# Mutating a minibinder against a bacterial phosphoglycolate phosphatase

The target is a putative phosphoglycolate phosphatase from Pseudomonadota. Its site comprises a helix rich in glutamates and a neighbouring pocket lined with aromatic residues and bordered by loops.

Target sequence: MPKGVLFDLDGTLLDSAPDFVASLDNLLTKHNRPKLDPEIIRSHVSDGSWKLTSLAFNIDISDEKCSALREELLEEYESNLLKHGGAFDGIEEMLALLEKDDIPYGIVTNKPLRFAEPILINEPVFQNCKTLICPDHLDAIKPNPEGILRGCKDLGIHPTECVYVGDHAKDIEAGINAGTQVVGCYFGYSLQADDSGEHILGANHPDELYELIKKL

Starting binder, 64 residues: MSLYEAARRFRDENPESYADRLLRLAEAYEREGDPVLLRAILRLAKRYARYREKGLNPNAEEGF

Here is the predicted structure of the unmutated complex.
Amino acid sequence: MPKGVLFDLDGTLLDSAPDFVASLDNLLTKHNRPKLDPEIIRSHVSDGSWKLTSLAFNIDISDEKCSALREELLEEYESNLLKHGGAFDGIEEMLALLEKDDIPYGIVTNKPLRFAEPILINEPVFQNCKTLICPDHLDAIKPNPEGILRGCKDLGIHPTECVYVGDHAKDIEAGINAGTQVVGCYFGYSLQADDSGEHILGANHPDELYELIKKL
Amino acid sequence: MSLYEAARRFRDENPESYADRLLRLAEAYEREGDPVLLRAILRLAKRYARYREKGLNPNAEEGF
């Protein structure tokens, strides 16, 4: 039984893909470009806005127009926070079970504070979140363990007493680097059950998370 | 002072990844004149000012 849990946000607690789809649709229309398949957008949400922009406009990330269009995407996304997205089904019940067991939780995300903070304020599912760690206060983001180590300190626990939960390889690496146990979210955007035999303990649905976390 | 010269001076005083990106955008704008580049430069400058005012890491969004 862990003494605390730290979660990634996008693709773990929050289904943010619908808001990115809406943001990219508007941006592409504004530039007279065809819309991207929503499933392509979803599968790259956790890869970040540079990748999403590169794919949407078919331009290399090193192209300065990619840099510029990426800023337009972030402005669209800021306007669309929680318009279509929200916590994944089953997350509210999972967090309630942690609360019942007096297991505190926090969030460690590569999402900047200006996007993450309004989401936490306006989504009641996250009302008991004890700490929100964003890149704004860090020297290095995931897969660097800095954010997870700070989250553990804020919860008053040692990293070996913590489970880190995320949907991307960088999340698994960050948790391992911090010395936490790790749980993958296969229901998210990036992490795949590896056909090559690599196995990461993980959930296929949010309602599996509590039992996976509890046994660690 | 041109936009490029202002961005170069800012980068020389702030050798950070966001300052390098701002300079590259300014160079591209001076070369191409594309309004998309100018709008990005203005957005970045405004965002960096807000980050500095709040004492936050101005590179926070570079990896998002």

All structures and binding outcomes here were computed, and none was measured. Each trial introduced mutations into the binder and was compared with the parent sequence, the best design up to that point. Residues belong to the binder unless assigned to the target.

## Trial 1: asparagine in place of Arg43, phenylalanine in place of Glu61, lysine in place of Gly63

These mutations were predicted to be strongly deleterious and were discarded. In the parent sequence, Arg43 on helix 3 formed a salt bridge with target Glu75, and Glu61 in the tail formed one with target Arg114. Gly63 had no lasting contact. Neither bridge could survive these replacements, but no reliable complex emerged to show which mutation mattered.

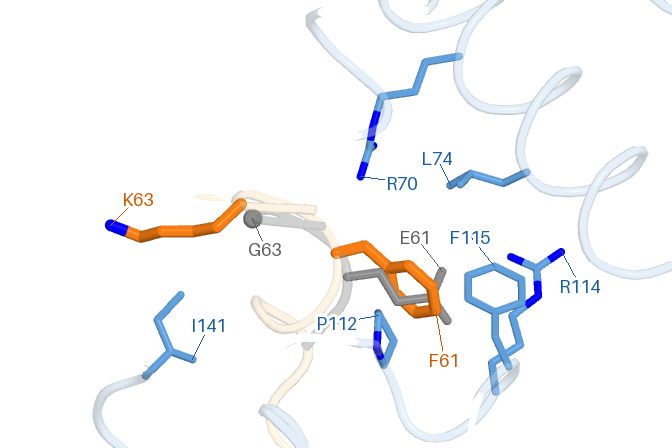
Phenylalanine in place of Glu61 and lysine in place of Gly63 near target Arg70, Pro112 and Arg114, with old side chains gray, new ones orange and target residues blue. In every panel, a dashed line is a polar contact in that particular model; the discussion ignores those that don't recur across predictions.

## Trial 2: isoleucine in place of Arg21, glutamine in place of Arg39, glycine in place of Leu56

Predicted binding was greatly reduced, and the variant could not be placed with confidence. Arg21 on helix 2 had rested against target Trp50, hydrogen-bonded to target Ser67 and paired with target Glu71. Arg39 had paired with target Glu72, while Leu56 touched target Asp136. Removing positive charges from opposite an acidic helix may have been costly.

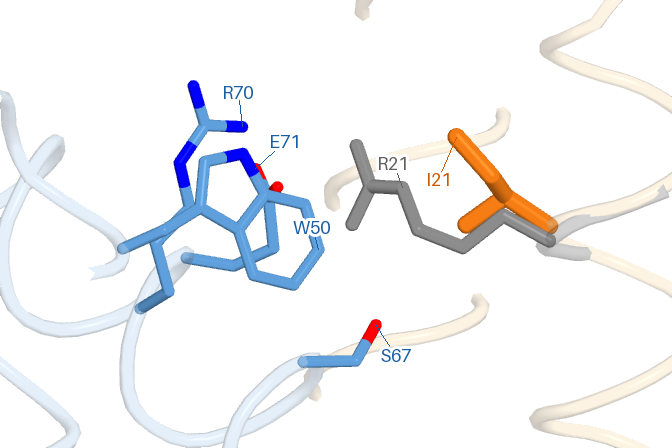
Isoleucine in place of Arg21, laid onto the parent's pose beside target Trp50, Ser67, Arg70 and Glu71.

## Trial 3: asparagine in place of Asp34, isoleucine in place of Leu44

The modelled interaction got weaker. Ile44 on helix 3 lay against target Glu71, as leucine had. However, neutral Asn34, in the loop before that helix, gave up aspartate's salt bridge to target Lys65, and Arg39 lost its bridge to target Glu72. The missing charge pairs offered a plausible explanation.

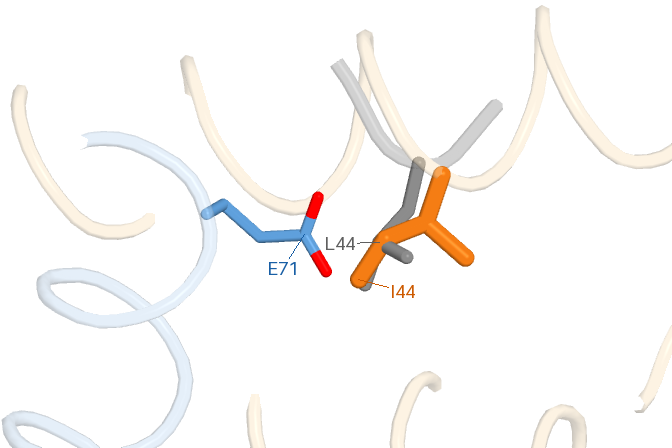
Isoleucine in place of Leu44 beside target Glu71.

## Trial 4: tyrosine in place of Leu25

This mutation was expected to reduce affinity. Leu25 on helix 2 had touched target Glu64 and Ala68. Tyrosine kept the latter contact and hydrogen-bonded to target Ser67, but both Arg21 and Leu44 lost their hold on target Glu71. The larger ring seemed to gain its bond at its neighbours' expense.

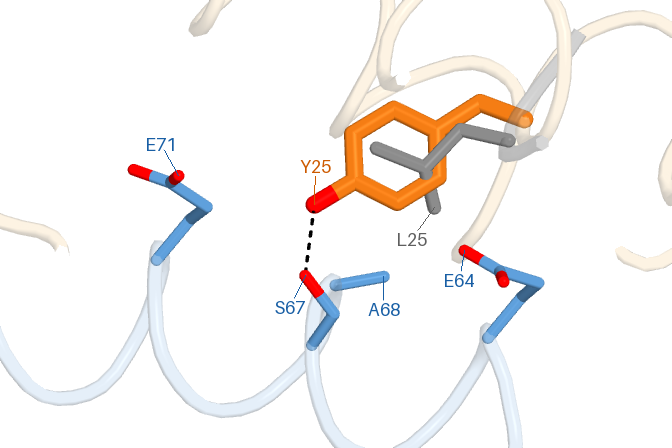
Tyrosine in place of Leu25 among target Glu64, Ser67, Ala68 and Glu71.

## Trial 5: asparagine in place of Leu44

The modelled interaction became much weaker. Asparagine replaced leucine's packing against target Glu71 with a hydrogen bond, while Arg21's salt bridge to that glutamate disappeared. Glutamate has a hydrocarbon stem as well as a charged tip, and covering the stem may have been worth more than bonding to the tip.

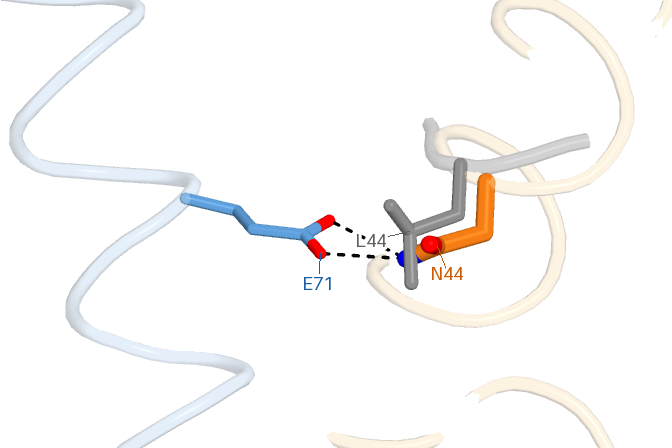
Asparagine in place of Leu44 next to target Glu71.

## Trial 6: leucine in place of Phe10, serine in place of Glu16

Predicted binding was improved, and this variant became the parent sequence. Neither position 10 on helix 1 nor position 16 in the following loop touched the target consistently, before or after. Arg47 moved away from the like charge of target Arg70, but the contacts otherwise left the gain unexplained.

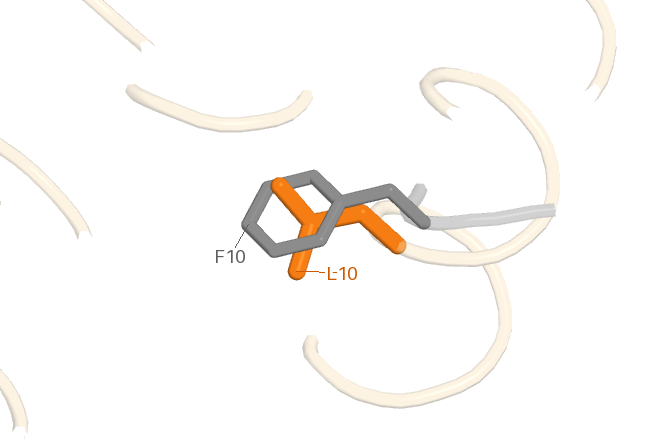
Leucine in place of Phe10, with no target residue near enough to draw.

## Trial 7: aspartate in place of Glu32, methionine in place of Leu37, leucine in place of Glu62

Together these were expected to reduce affinity sharply. Asp32 on helix 2 lost glutamate's glancing contact with target Lys65, and Asp34 stopped nestling against that lysine. Met37 still touched target Glu64 and Lys65, Leu62 kept the backbone hydrogen bond to target Trp50, and Arg43 gained contact with target Glu71. Such modest shifts did not account for so large a decline.

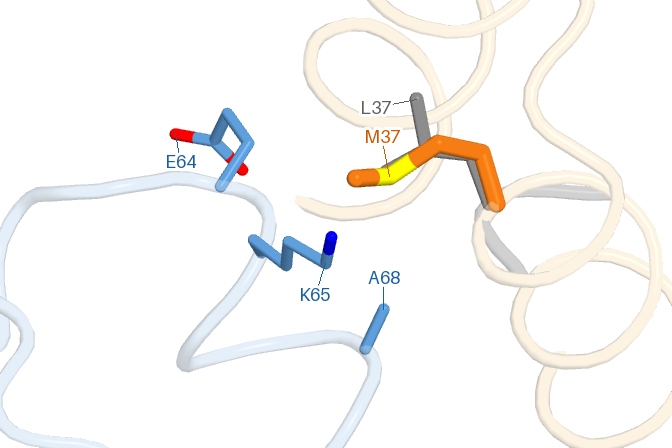
Methionine in place of Leu37 beside target Glu64, Lys65 and Ala68.

## Trial 8: isoleucine in place of Val36, valine in place of Ala40

The pair was predicted to be highly deleterious. Both original helix 3 residues had sat against target Ala68, with Val36 also touching target Leu69. Val40 additionally reached target Glu71, but Ile36 only grazed the surface, and Asp34 lost its salt bridge to target Lys65. The added bulk probably pried apart closely fitted helices.

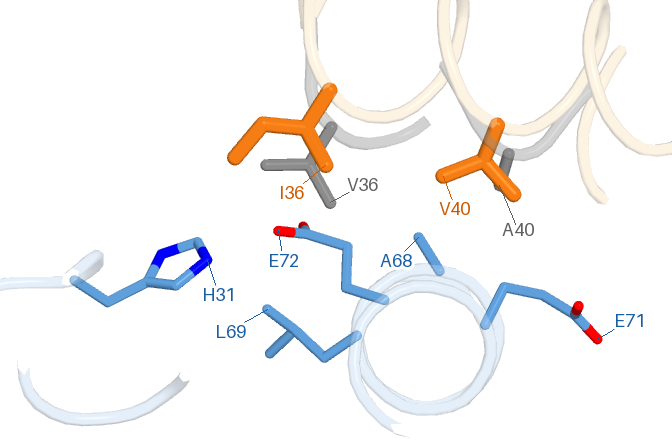
Isoleucine in place of Val36 and valine in place of Ala40 near target Ala68, Leu69, Glu71 and Glu72.

## Trial 9: valine in place of Arg21, phenylalanine in place of Leu25, leucine in place of Glu61

Predicted binding fell steeply, leaving no dependable model of the complex. The mutations removed the charges that had paired with target Glu71 and Arg114, and again put a ring at position 25, opposite target Ala68. Any of these could have contributed.

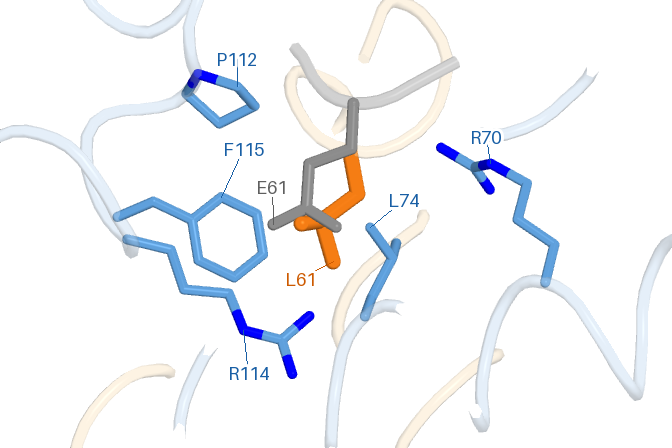
Leucine in place of Glu61 near target Arg70, Pro112 and Arg114.

## Trial 10: isoleucine in place of Arg24, methionine in place of Leu56, aspartate in place of Glu61

A large loss of affinity was expected, and the binder's position became uncertain. Isoleucine could not reproduce the salt bridge from Arg24 on helix 2 to target Glu64. Methionine preserved the nonpolar character opposite target Asp136. Aspartate kept Glu61's charge but may have been too short to span target Pro112 and Arg114.

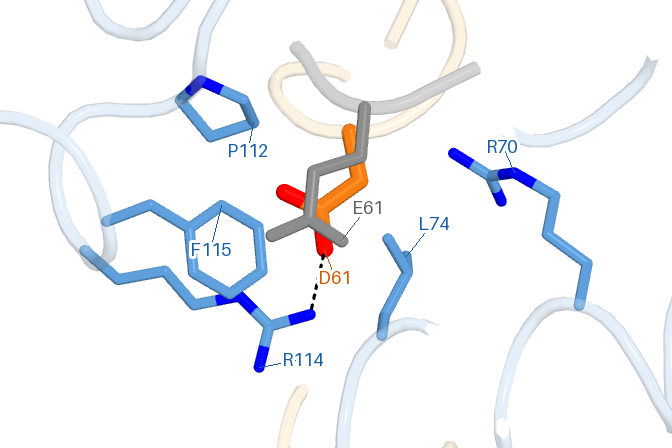
Aspartate in place of Glu61 near target Pro112, Arg114 and Phe115.

## Trial 11: asparagine in place of Asp34, tyrosine in place of Phe64

This combination was predicted to be severely deleterious, with no convincing bound arrangement. The terminal Phe64 had filled the pocket formed by target Phe20, Leu74, Tyr77, Lys111, Pro112 and Phe115. Tyrosine's hydroxyl may have fitted poorly there, although Asn34 also removed the charge facing target Lys65.

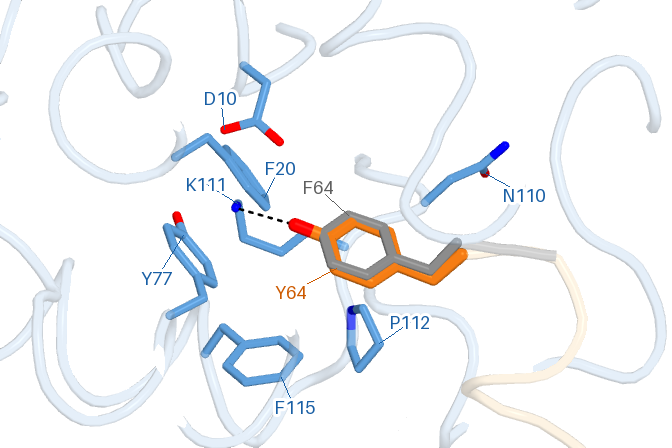
Tyrosine in place of Phe64 among target Phe20, Tyr77, Lys111, Pro112 and Phe115.

## Trial 12: tyrosine in place of Asp34, histidine in place of Arg43, tyrosine in place of Asn57

The modelled interaction weakened, and the binder settled in a different position. Tyr34 met target Ile121 instead of Lys65, and His43 left target Glu75 to hydrogen-bond with target Asp154. Tyr57 made no lasting contact, whereas asparagine had hydrogen-bonded to the backbone of target Asp136 and Leu138. The new contacts apparently did not compensate, so the parent sequence stayed.

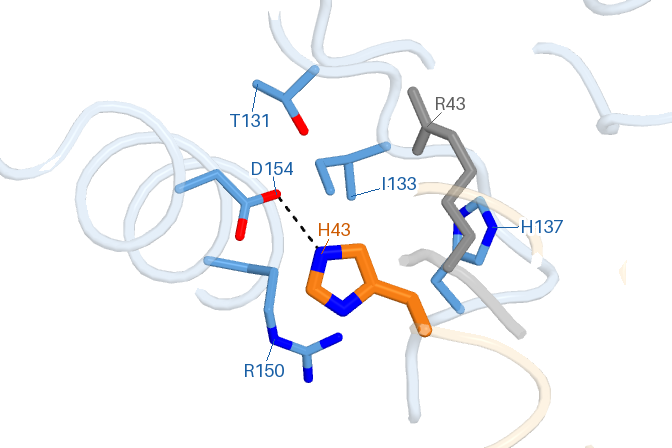
Histidine in place of Arg43 near target His137, Arg150 and Asp154, with the old binder laid onto the new pose.

## Trial 13: isoleucine in place of Arg21, glutamine in place of Leu56, aspartate in place of Glu61

Predicted binding was much reduced, again without a trustworthy complex. The variant lacked the arginine that had engaged target Glu71, had a polar residue facing target Asp136 and shortened the acid facing target Arg114. Their separate effects could not be distinguished.

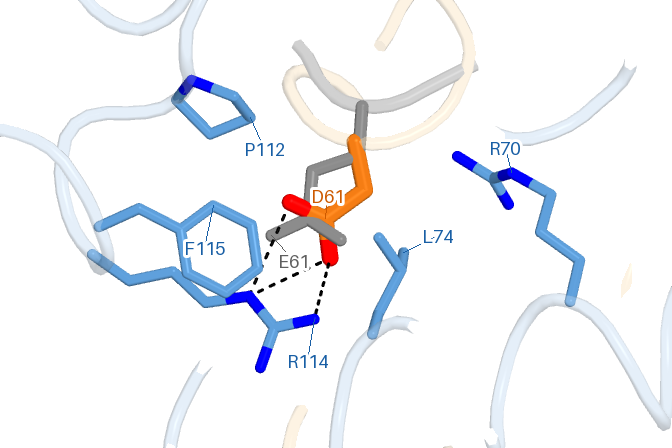
Aspartate in place of Glu61 beside target Arg70, Pro112 and Arg114.

## Trial 14: isoleucine in place of Arg43

This mutation was predicted to be roughly neutral and was not kept. Isoleucine leaned on target Glu75 where arginine had formed a salt bridge, and Arg47 took over the pairing. Position 43 thus appeared not to need a charge.

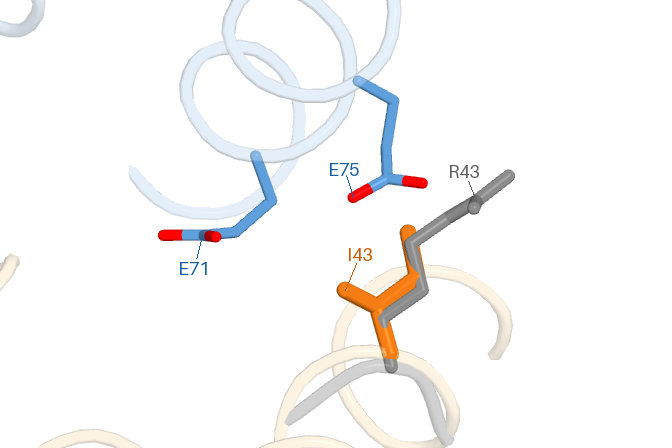
Isoleucine in place of Arg43 beside target Glu71 and Glu75.

## Trial 15: leucine in place of Tyr18

The mutation was expected to enhance affinity and joined the parent sequence. Neither side chain at this helix 2 position made sustained contact with the target, so any benefit was presumably indirect. Arg47 moved back near target Arg70, suggesting that their separation had not driven the gain in trial 6.

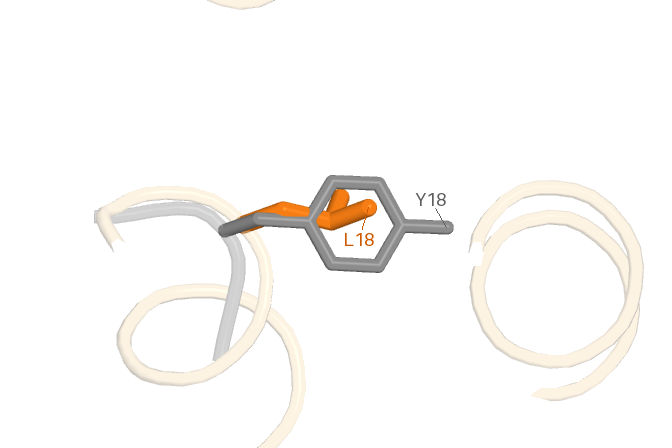
Leucine in place of Tyr18, too far from the target for any of its residues to appear.

## Trial 16: threonine in place of Ala19, leucine in place of Arg43, leucine in place of Tyr51

The modelled interaction got stronger, and all three mutations were kept. Leu43 traded arginine's salt bridge for packing against target Glu71 and Glu75, and Ala40 also reached target Glu71. Leu51 on helix 3 merely brushed target Asp136, to which tyrosine had hydrogen-bonded. Position 19 on helix 2 remained without steady contact. A closer fit of helix 3 may have helped, but no mutation could be credited individually.

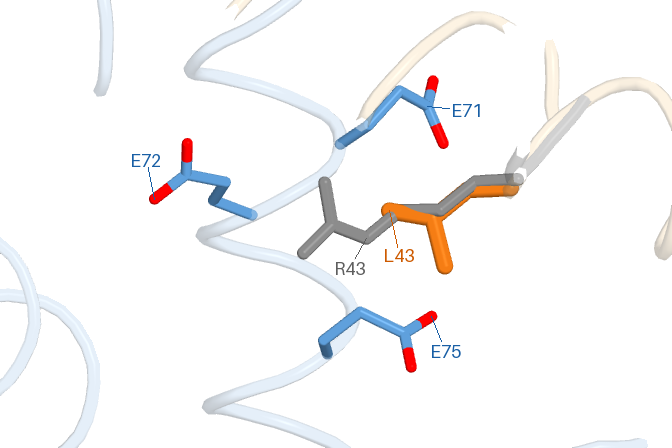
Leucine in place of Arg43 near target Glu71, Glu72 and Glu75.

## What the target wants from a binder

The best design came from trial 16 and carried Leu10, Ser16, Leu18, Thr19, Leu43 and Leu51. Its interface was modelled with confidence, and its predicted binding was far better than at the start.

Final binder: MSLYEAARRLRDENPSSLTDRLLRLAEAYEREGDPVLLRAILLLAKRYARLREKGLNPNAEEGF

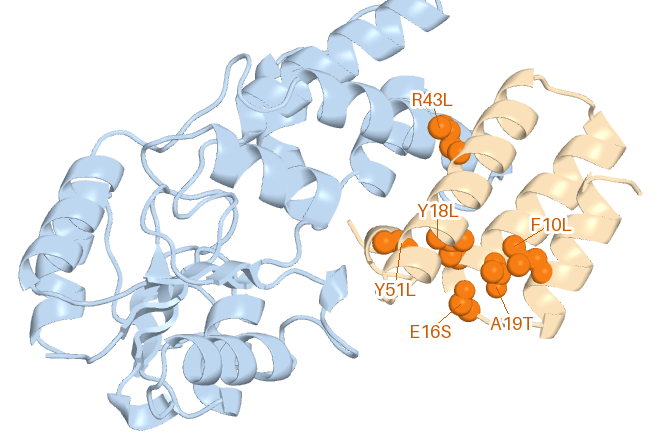
The final complex, with the target pale blue, the binder pale orange and side chains that differ from the start as orange spheres.

Along the target's acidic helix, the predictions favored complementary charges around a compact nonpolar centre. Arg21 and Arg47 paired with target Glu71, Arg24 with target Glu64, and Asp34 with target Lys65. Leu25, Val36 and Ala40 fitted around target Ala68, while Leu43 and Leu44 covered target Glu71.

In the tail, the favored designs kept Asn57 bonded to the target backbone, Glu61 paired with target Arg114, and Phe64 in the aromatic pocket. These residues, like Arg21, Arg24 and Asp34, were only mutated alongside others, so their individual importance remained an inference.

The predictions argued against tyrosine at position 25, asparagine at 44, enlarging 36 and 40 together, and combinations that altered 21 or 61. They favored preserving the central contacts while varying position 43 and residues outside the interface.